# Side-chain changes in a nanobody against a Rad60/SUMO-like protein

The target was a Rad60/SUMO-like domain-containing protein from Malvaceae.

Target sequence: MTKIKGLSRVKEEDPIVVKVQGQTQANTLNYWMGRNTPLRFLMLDYCERTGAVFEYTRFHVDGLRISSTKTPHDLEMEDGDIIDANSNQSGG

Starting nanobody, numbered sequentially along the chain: QVQLQESGGGLVQAGGSLRLSCAASGSLSGFTFVGWYRQAPGKQREFVAISYKELTDYAGSVKGRFTISRDNAKNTVYLQMNSLEPEDTAVYYCNVSSPDSGYWGQGTQVTVSA

A model of the two together, with the target as the first chain:
Amino acid sequence: MTKIKGLSRVKEEDPIVVKVQGQTQANTLNYWMGRNTPLRFLMLDYCERTGAVFEYTRFHVDGLRISSTKTPHDLEMEDGDIIDANSNQSGG
Amino acid sequence: QVQLQESGGGLVQAGGSLRLSCAASGSLSGFTFVGWYRQAPGKQREFVAISYKELTDYAGSVKGRFTISRDNAKNTVYLQMNSLEPEDTAVYYCNVSSPDSGYWGQGTQVTVSA
């Protein structure tokens, strides 16, 4: 039986590209980040650049809300994976 | 276009220290993230350290021994490496990035002898 199936395909290379996808194309940004770097750094920068309020912005991978303390490794992310960002436009 | 040049690598005995420098040809203040990665022979490149504004983070294997810093006036990133171990032997690369852009240096060799 093959040993190449599935869960053993975790890539070892760093960094990976993570796309943060907002409500519009103008709010879609690509980040190079390390697999073991907390996503908080990405989330903070995304909110600052897009004018979103961090406290009112939620981030999801595959529909599941993610904590800012998680890393791409914790979420089993691969190069090119997408985080969805949703925020209140008046969250100032 | 930004070019990065690492320096400060070399041969050092275990327990020793090295300070790596990474000089940028353009302004570092325009980049969101600055960091260091390393690649040992036959292995994948791995994360070492990252800096975002006043926040830093490190790979668990180097935490407490390595310190990243930067001098935006000199457009230079540093990695202070203390208590070096043979497992730290690798080519060290600096990296700078912002959304939709990123650049690597050419690397500097660090060799730690037992």
């Amino acid at each position: 039986m093959t040993k190449i199936k599935g869960l053993s395909r975790v890539k070892e290379e760093d960094p990976i590209v993570v796309k943060v996808q907002g409500q519009t194309q103008a709010n879609t940004l690509n980040y190079w980040m390390g697999r073991n770097t907390p996503l908080r750094f990405l989330m903070l920068d995304y909110c600052e650049r897009t004018g979103a309020v961090f406290e009112y912005t939620r981030f999801h991978v595959d529909g599941l809300r993610i904590s800012s303390t998680k890393t791409p490794h914790d979420l089993e992310m691969e190069d090119g994976d997408i985080i969805d960002a949703n925020s209140n436009q008046s969250g100032g | 276009q930004v070019q990065l040049q690492e320096s400060g690598g070399g041969l050092v005995q275990a327990g020793g220290s090295l300070r790596l420098s990474c000089a940028a040809s353009g302004s570092l203040s325009g980049f969101t993230f600055v960091g260091w990665y390393r690649q040992a022979p036959g292995k994948q490149r791995e994360f070492v350290a990252i800096s975002y504004k006043e926040l830093t983070d490190y790979a668990g294997s180097v935490k407490g021994r390595f310190t990243i810093s930067r001098d935006n006036a000199k457009n230079t990133v540093y990695l202070q490496m203390n208590s070096l171990e043979p497992e730290d032997t690798a080519v060290y690369y600096c990296n700078v990035s912002s959304p939709d852009s990123g650049y690597w240096g050419q690397g500097t060799q660090v060799t730690v002898s037992a």

All structures and binding effects here were computed rather than measured, and may be mistaken.

## Y52Q

The first candidate put glutamine in place of the binder's Y52, in CDR2, which lay against F41, L44 and D45 of a target helix. Predicted affinity fell sharply, and no reliable complex emerged. Glutamine can form hydrogen bonds, but probably could not replace the broad ring surface.

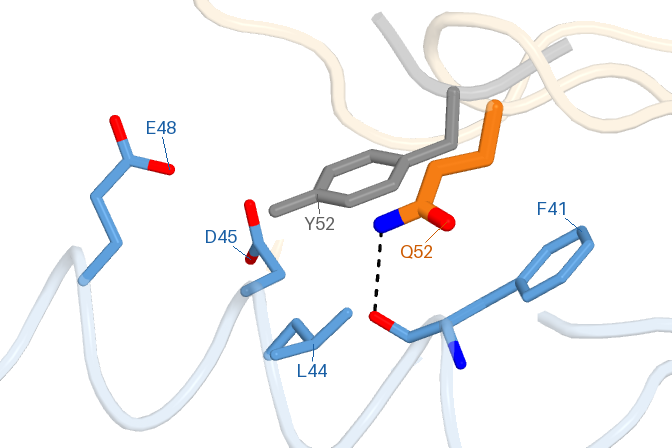
Y52Q beside target F41, L44, D45 and E48, with the old side chain gray, the new one orange and target residues blue. Dashes in these pictures mark polar contacts in a single prediction; the text goes by what most predictions agree on, which may be fewer bonds.

## F33M and G102T

In CDR1, F33 rested against the target's Y31 and F41, while G102 in CDR3 grazed target W32. With methionine and threonine in their places, the nanobody was expected to be a much weaker binder. Its placement became uncertain. Losing a ring between aromatic neighbours may have been costly, but neither change was tested alone.

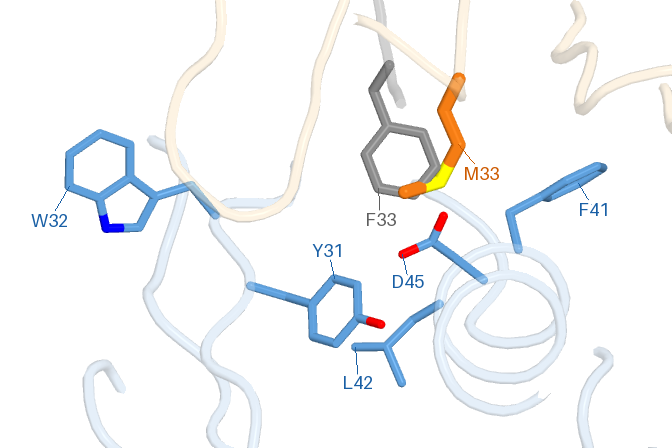
F33M with target Y31, W32, F41, L42 and D45.

## P99A

Alanine replaced P99, a CDR3 residue touching the target's Y31 and R49. Predicted affinity dropped, and the binding mode was unresolved. Proline's ring both offers a compact surface and restrains the backbone, and either role could have mattered.

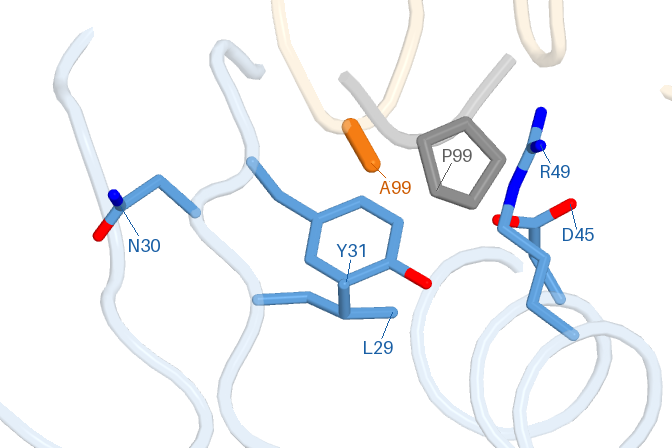
P99A near target L29, N30, Y31, D45 and R49.

## S97H

S97 in CDR3, only lightly in contact with target W32, became histidine. A weaker binder was predicted. With no dependable structure the cause stayed open, though the larger ring may have lacked room.

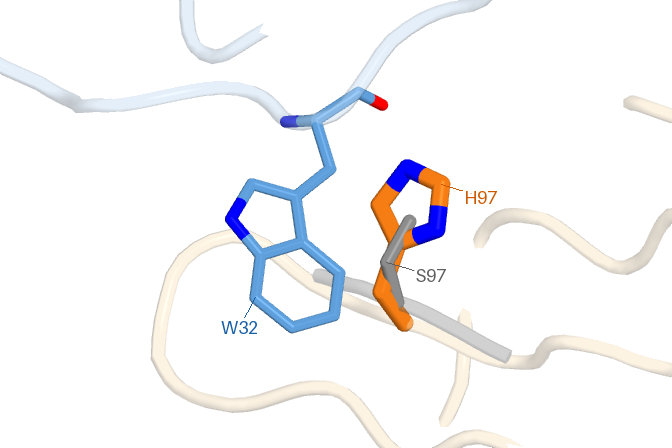
S97H, laid onto the earlier design's pose, beside target W32.

## L55F and S98R

This candidate enlarged both L55, which met target F41 from CDR2, and S98, which brushed target N30 and R49 from CDR3. Together the changes lowered predicted affinity and left the complex poorly defined. Arginine might have been repelled by the target's R49, or phenylalanine might have fitted badly; their effects could not be separated.

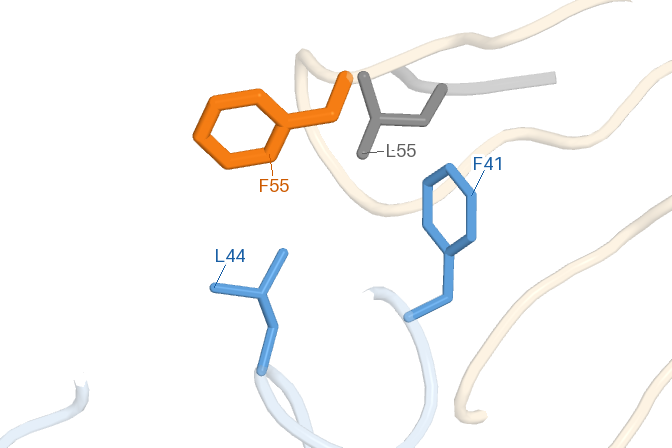
L55F with target F41 and L44.

## P99W

Tryptophan was next to replace the binder's proline against target Y31 and R49. The predicted loss of affinity was large, and no convincing arrangement was found. Since alanine had also fared poorly, proline's particular shape seemed more important than size alone.

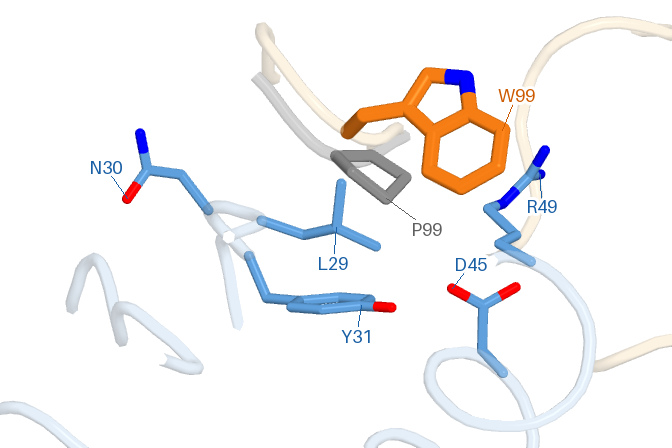
P99W among target L29, N30, Y31, D45 and R49.

## G102P

The binder's G102, at the edge of target W32, was changed to proline. This candidate was expected to bind more weakly. Its position on the target was unclear, perhaps because proline restricted a backbone that glycine had left free.

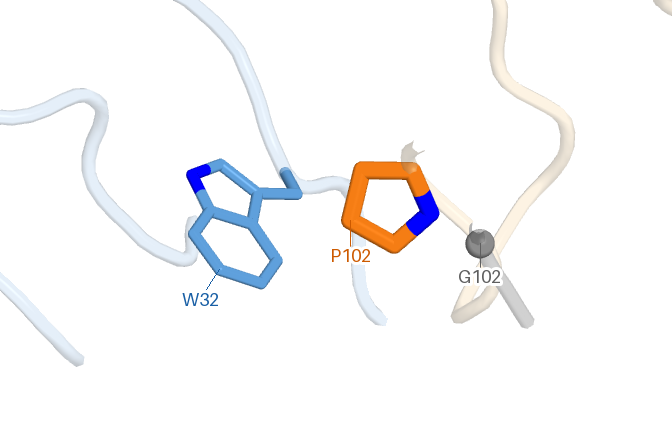
G102P next to target W32.

## Y52L

Leucine took over from the binder's Y52 against target F41, L44 and D45. Predicted affinity declined, with no trustworthy model of the complex. A hydrophobic side chain was apparently not enough without tyrosine's flat ring or polar tip.

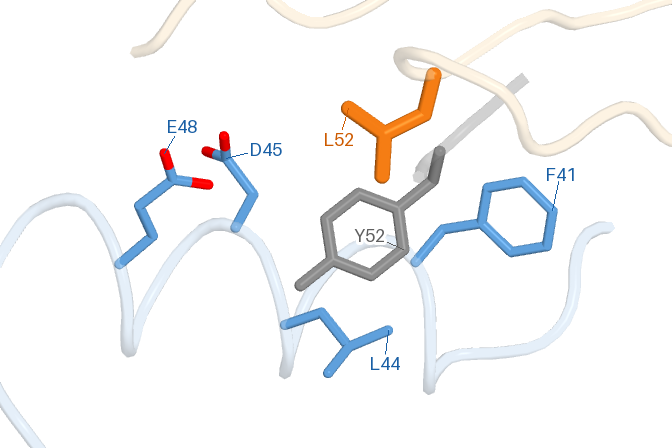
Y52L facing target F41, L44, D45 and E48.

## P99Y

The binder's P99, adjoining target Y31 and R49, became tyrosine. The result was a weaker predicted binder of uncertain orientation. An aromatic ring can in principle pair with tyrosine or arginine, but again proline's compact, rigid form seemed better suited.

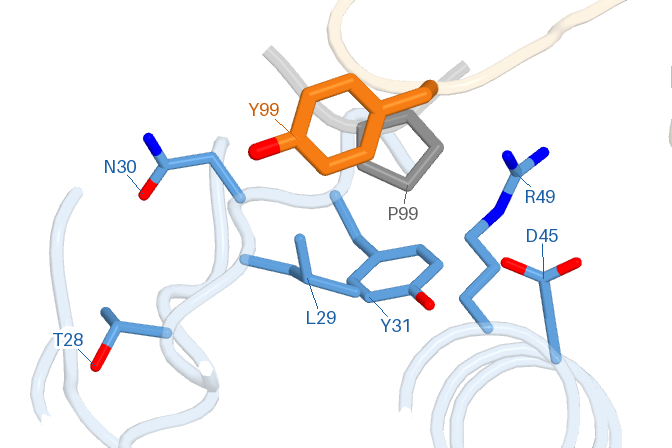
P99Y near target T28, L29, N30, Y31, D45 and R49.

## Y52F

This change removed only the hydroxyl from the binder's tyrosine lying along target F41, L44 and D45. Predicted affinity fell steeply. No reliable structure showed why, but the comparison suggested a role for the hydroxyl itself.

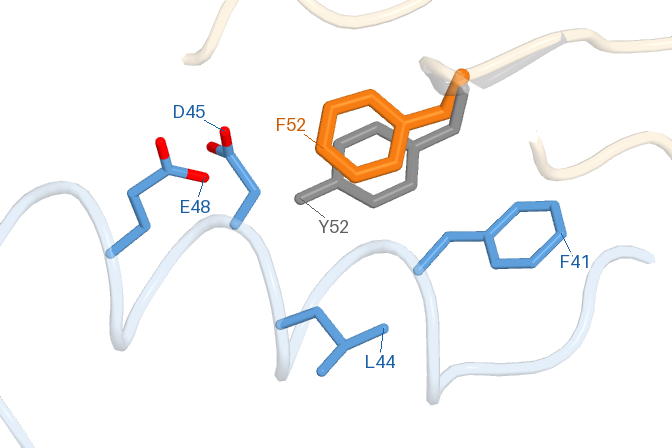
Y52F, laid onto the earlier design's pose, with target F41, L44, D45 and E48.

## Y52K

Lysine brought a positive charge to the binder's position 52, where tyrosine contacted target F41, L44 and D45. A far weaker binder was expected, and the docking was indeterminate. Although the target's D45 and E48 are acidic, a flexible charged chain seemed a poor substitute for a hydroxyl on a rigid ring. The starting sequence remained the working design.

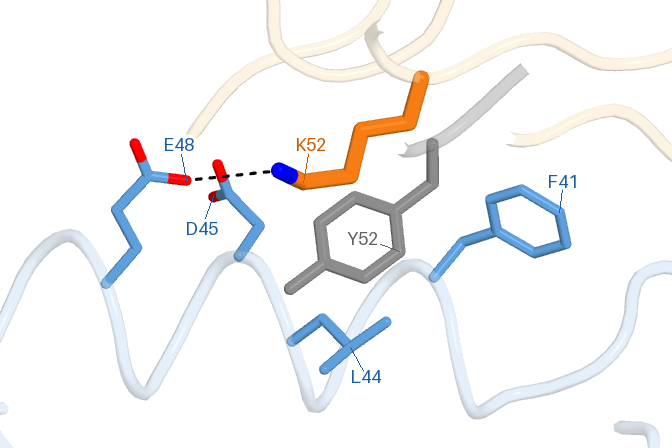
Y52K alongside target F41, L44, D45 and E48.

## D57A and G102W

D57 in CDR2, which lay against target F41, became alanine, and G102, skimming target W32, became tryptophan. Predicted affinity rose, and both changes entered the working design.

The binder's A57 now met target P38 as well as F41, and its W102 settled against target V17 and W32. Removing a charge from a nonpolar patch could have helped, as could covering more surface with a large ring. Neither change could be credited individually.

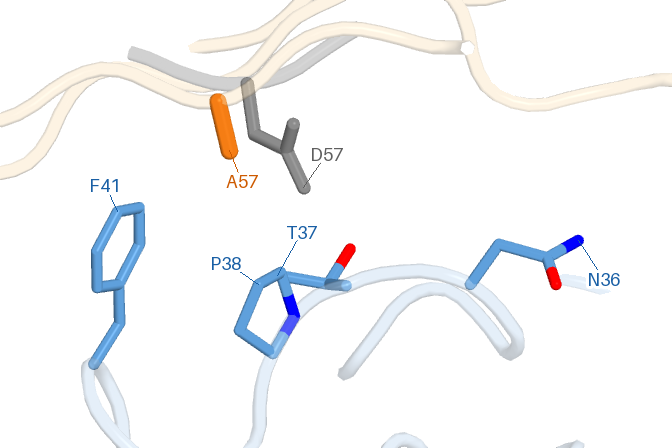
D57A with target N36, T37, P38 and F41.

## Y52T

In the new working design, Y52 touched target F41, L44 and D45 and hydrogen-bonded to the backbone of D45. Replacing it with threonine greatly reduced predicted affinity. The complex could not be modelled with confidence. Threonine has a hydroxyl, but probably held it too close to the main chain to reach the same partner.

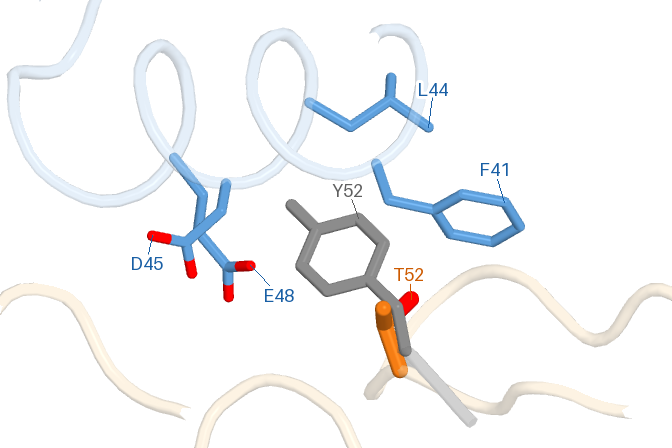
Y52T opposite target F41, L44, D45 and E48.

## L55G

Glycine removed the side chain of the binder's L55, which leaned on target F41. The candidate was expected to be a weaker binder and was set aside.

Position 55 lost steady contact and the nanobody moved. Hydrogen bonds from binder Y37 and Y52 to the backbones of target G34 and D45, respectively, disappeared, as did the contact of binder I50 with target T37. Leucine's hold on F41 may therefore have steadied the wider interface.

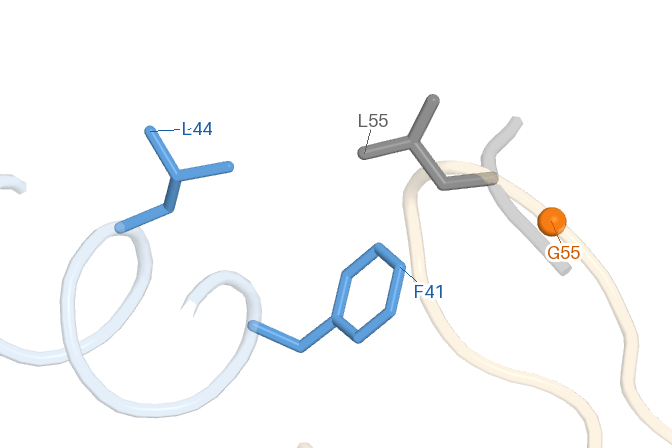
L55G beside target F41 and L44.

## S101G

S101 in CDR3, which had no consistent contact with the target, became glycine. Predicted affinity increased, and the change was kept.

G101 itself only brushed target W32, but the nanobody repositioned. Its F33 gained contact with target M33 and L42, and its S97 formed a hydrogen bond to the backbone of target W32. In exchange, binder Y37 lost its contact with target P15 and its bond to G34, and binder P99 left target L29. The benefit was probably indirect, with glycine letting the loop seat differently.

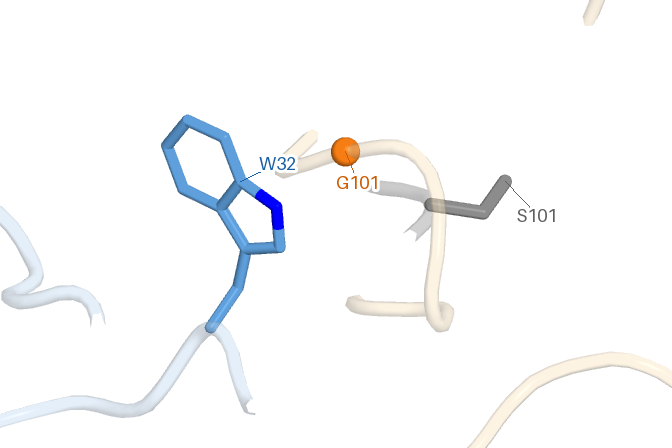
G101, introduced by S101G, near target W32.

## I50V

Valine shortened I50 in CDR2, which by now only grazed target T37, P38 and F41. A stronger binder was predicted, and this became the working design. The binder's V50 sat more firmly against target T37, suggesting that the smaller branched side chain fitted this loop better.

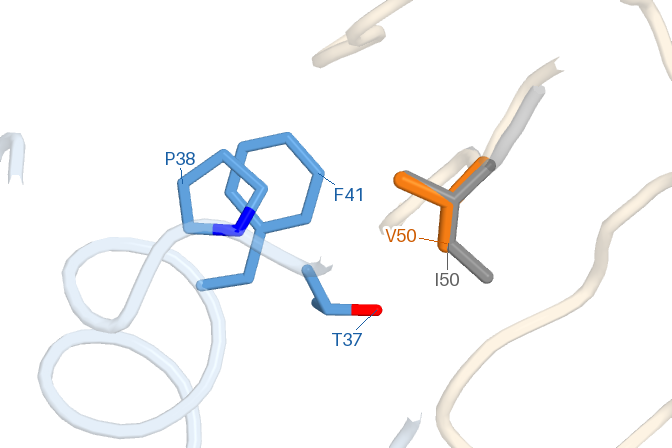
I50V with target T37, P38 and F41.

## Y52F in the updated working design

The binder's Y52 now rested on target F41 and D45 and hydrogen-bonded to D45 and E48. When it was again changed to phenylalanine, predicted affinity fell a long way, and tyrosine was retained.

The ring kept its contacts with F41 and D45, but the hydrogen bonds were gone. Elsewhere, binder F33 gained contact with target T37, while binder T32 lost target Y31. The missing hydroxyl, which can donate a hydrogen bond to an acidic group, was the likeliest explanation.

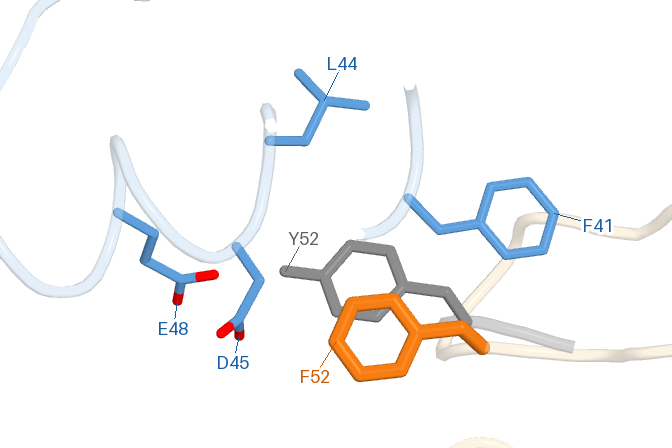
Y52F against target F41, L44, D45 and E48.

## The resulting design

The best design carried I50V, D57A, S101G and G102W. It had a confidently modelled interface and was expected to be a much stronger binder than the starting nanobody.

Final sequence: QVQLQESGGGLVQAGGSLRLSCAASGSLSGFTFVGWYRQAPGKQREFVAVSYKELTAYAGSVKGRFTISRDNAKNTVYLQMNSLEPEDTAVYYCNVSSPDGWYWGQGTQVTVSA

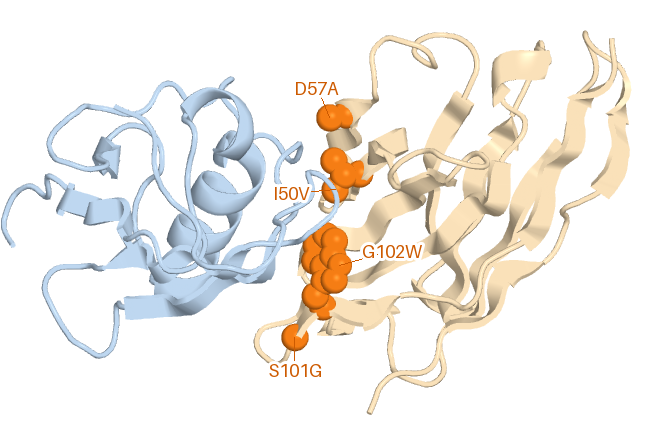
The whole final complex, with the target pale blue, the binder pale orange and side chains that differ from the start as orange spheres.

## What the predictions favored

On the target helix, the predictions favored nonpolar cover for F41, supplied by the binder's F33, Y52 and L55, with polar partners nearby. Binder Y52 bonded to target D45 and E48, K53 formed a salt bridge with E48, and T32 bonded to R49. Position 52 appeared to need both ring and hydroxyl, since every replacement tried lowered predicted affinity.

At the target's T37–P38 loop, the preferred design had small nonpolar residues, V50 and A57. Around the strand bearing target W32, it used S97 for a backbone hydrogen bond, a flexible G101, and a broad W102 that reached target P15, W32, M33 and G34. The support for A57 and W102 applied only to the pair. Binder framework residues Y37, Q44, R45 and F47 added contacts with target loops.

The predictions argued against replacing the binder's Y52 or P99, stripping L55 to glycine, or placing histidine at 97 or proline at 102. They also disfavored the pairs F33M with G102T and L55F with S98R.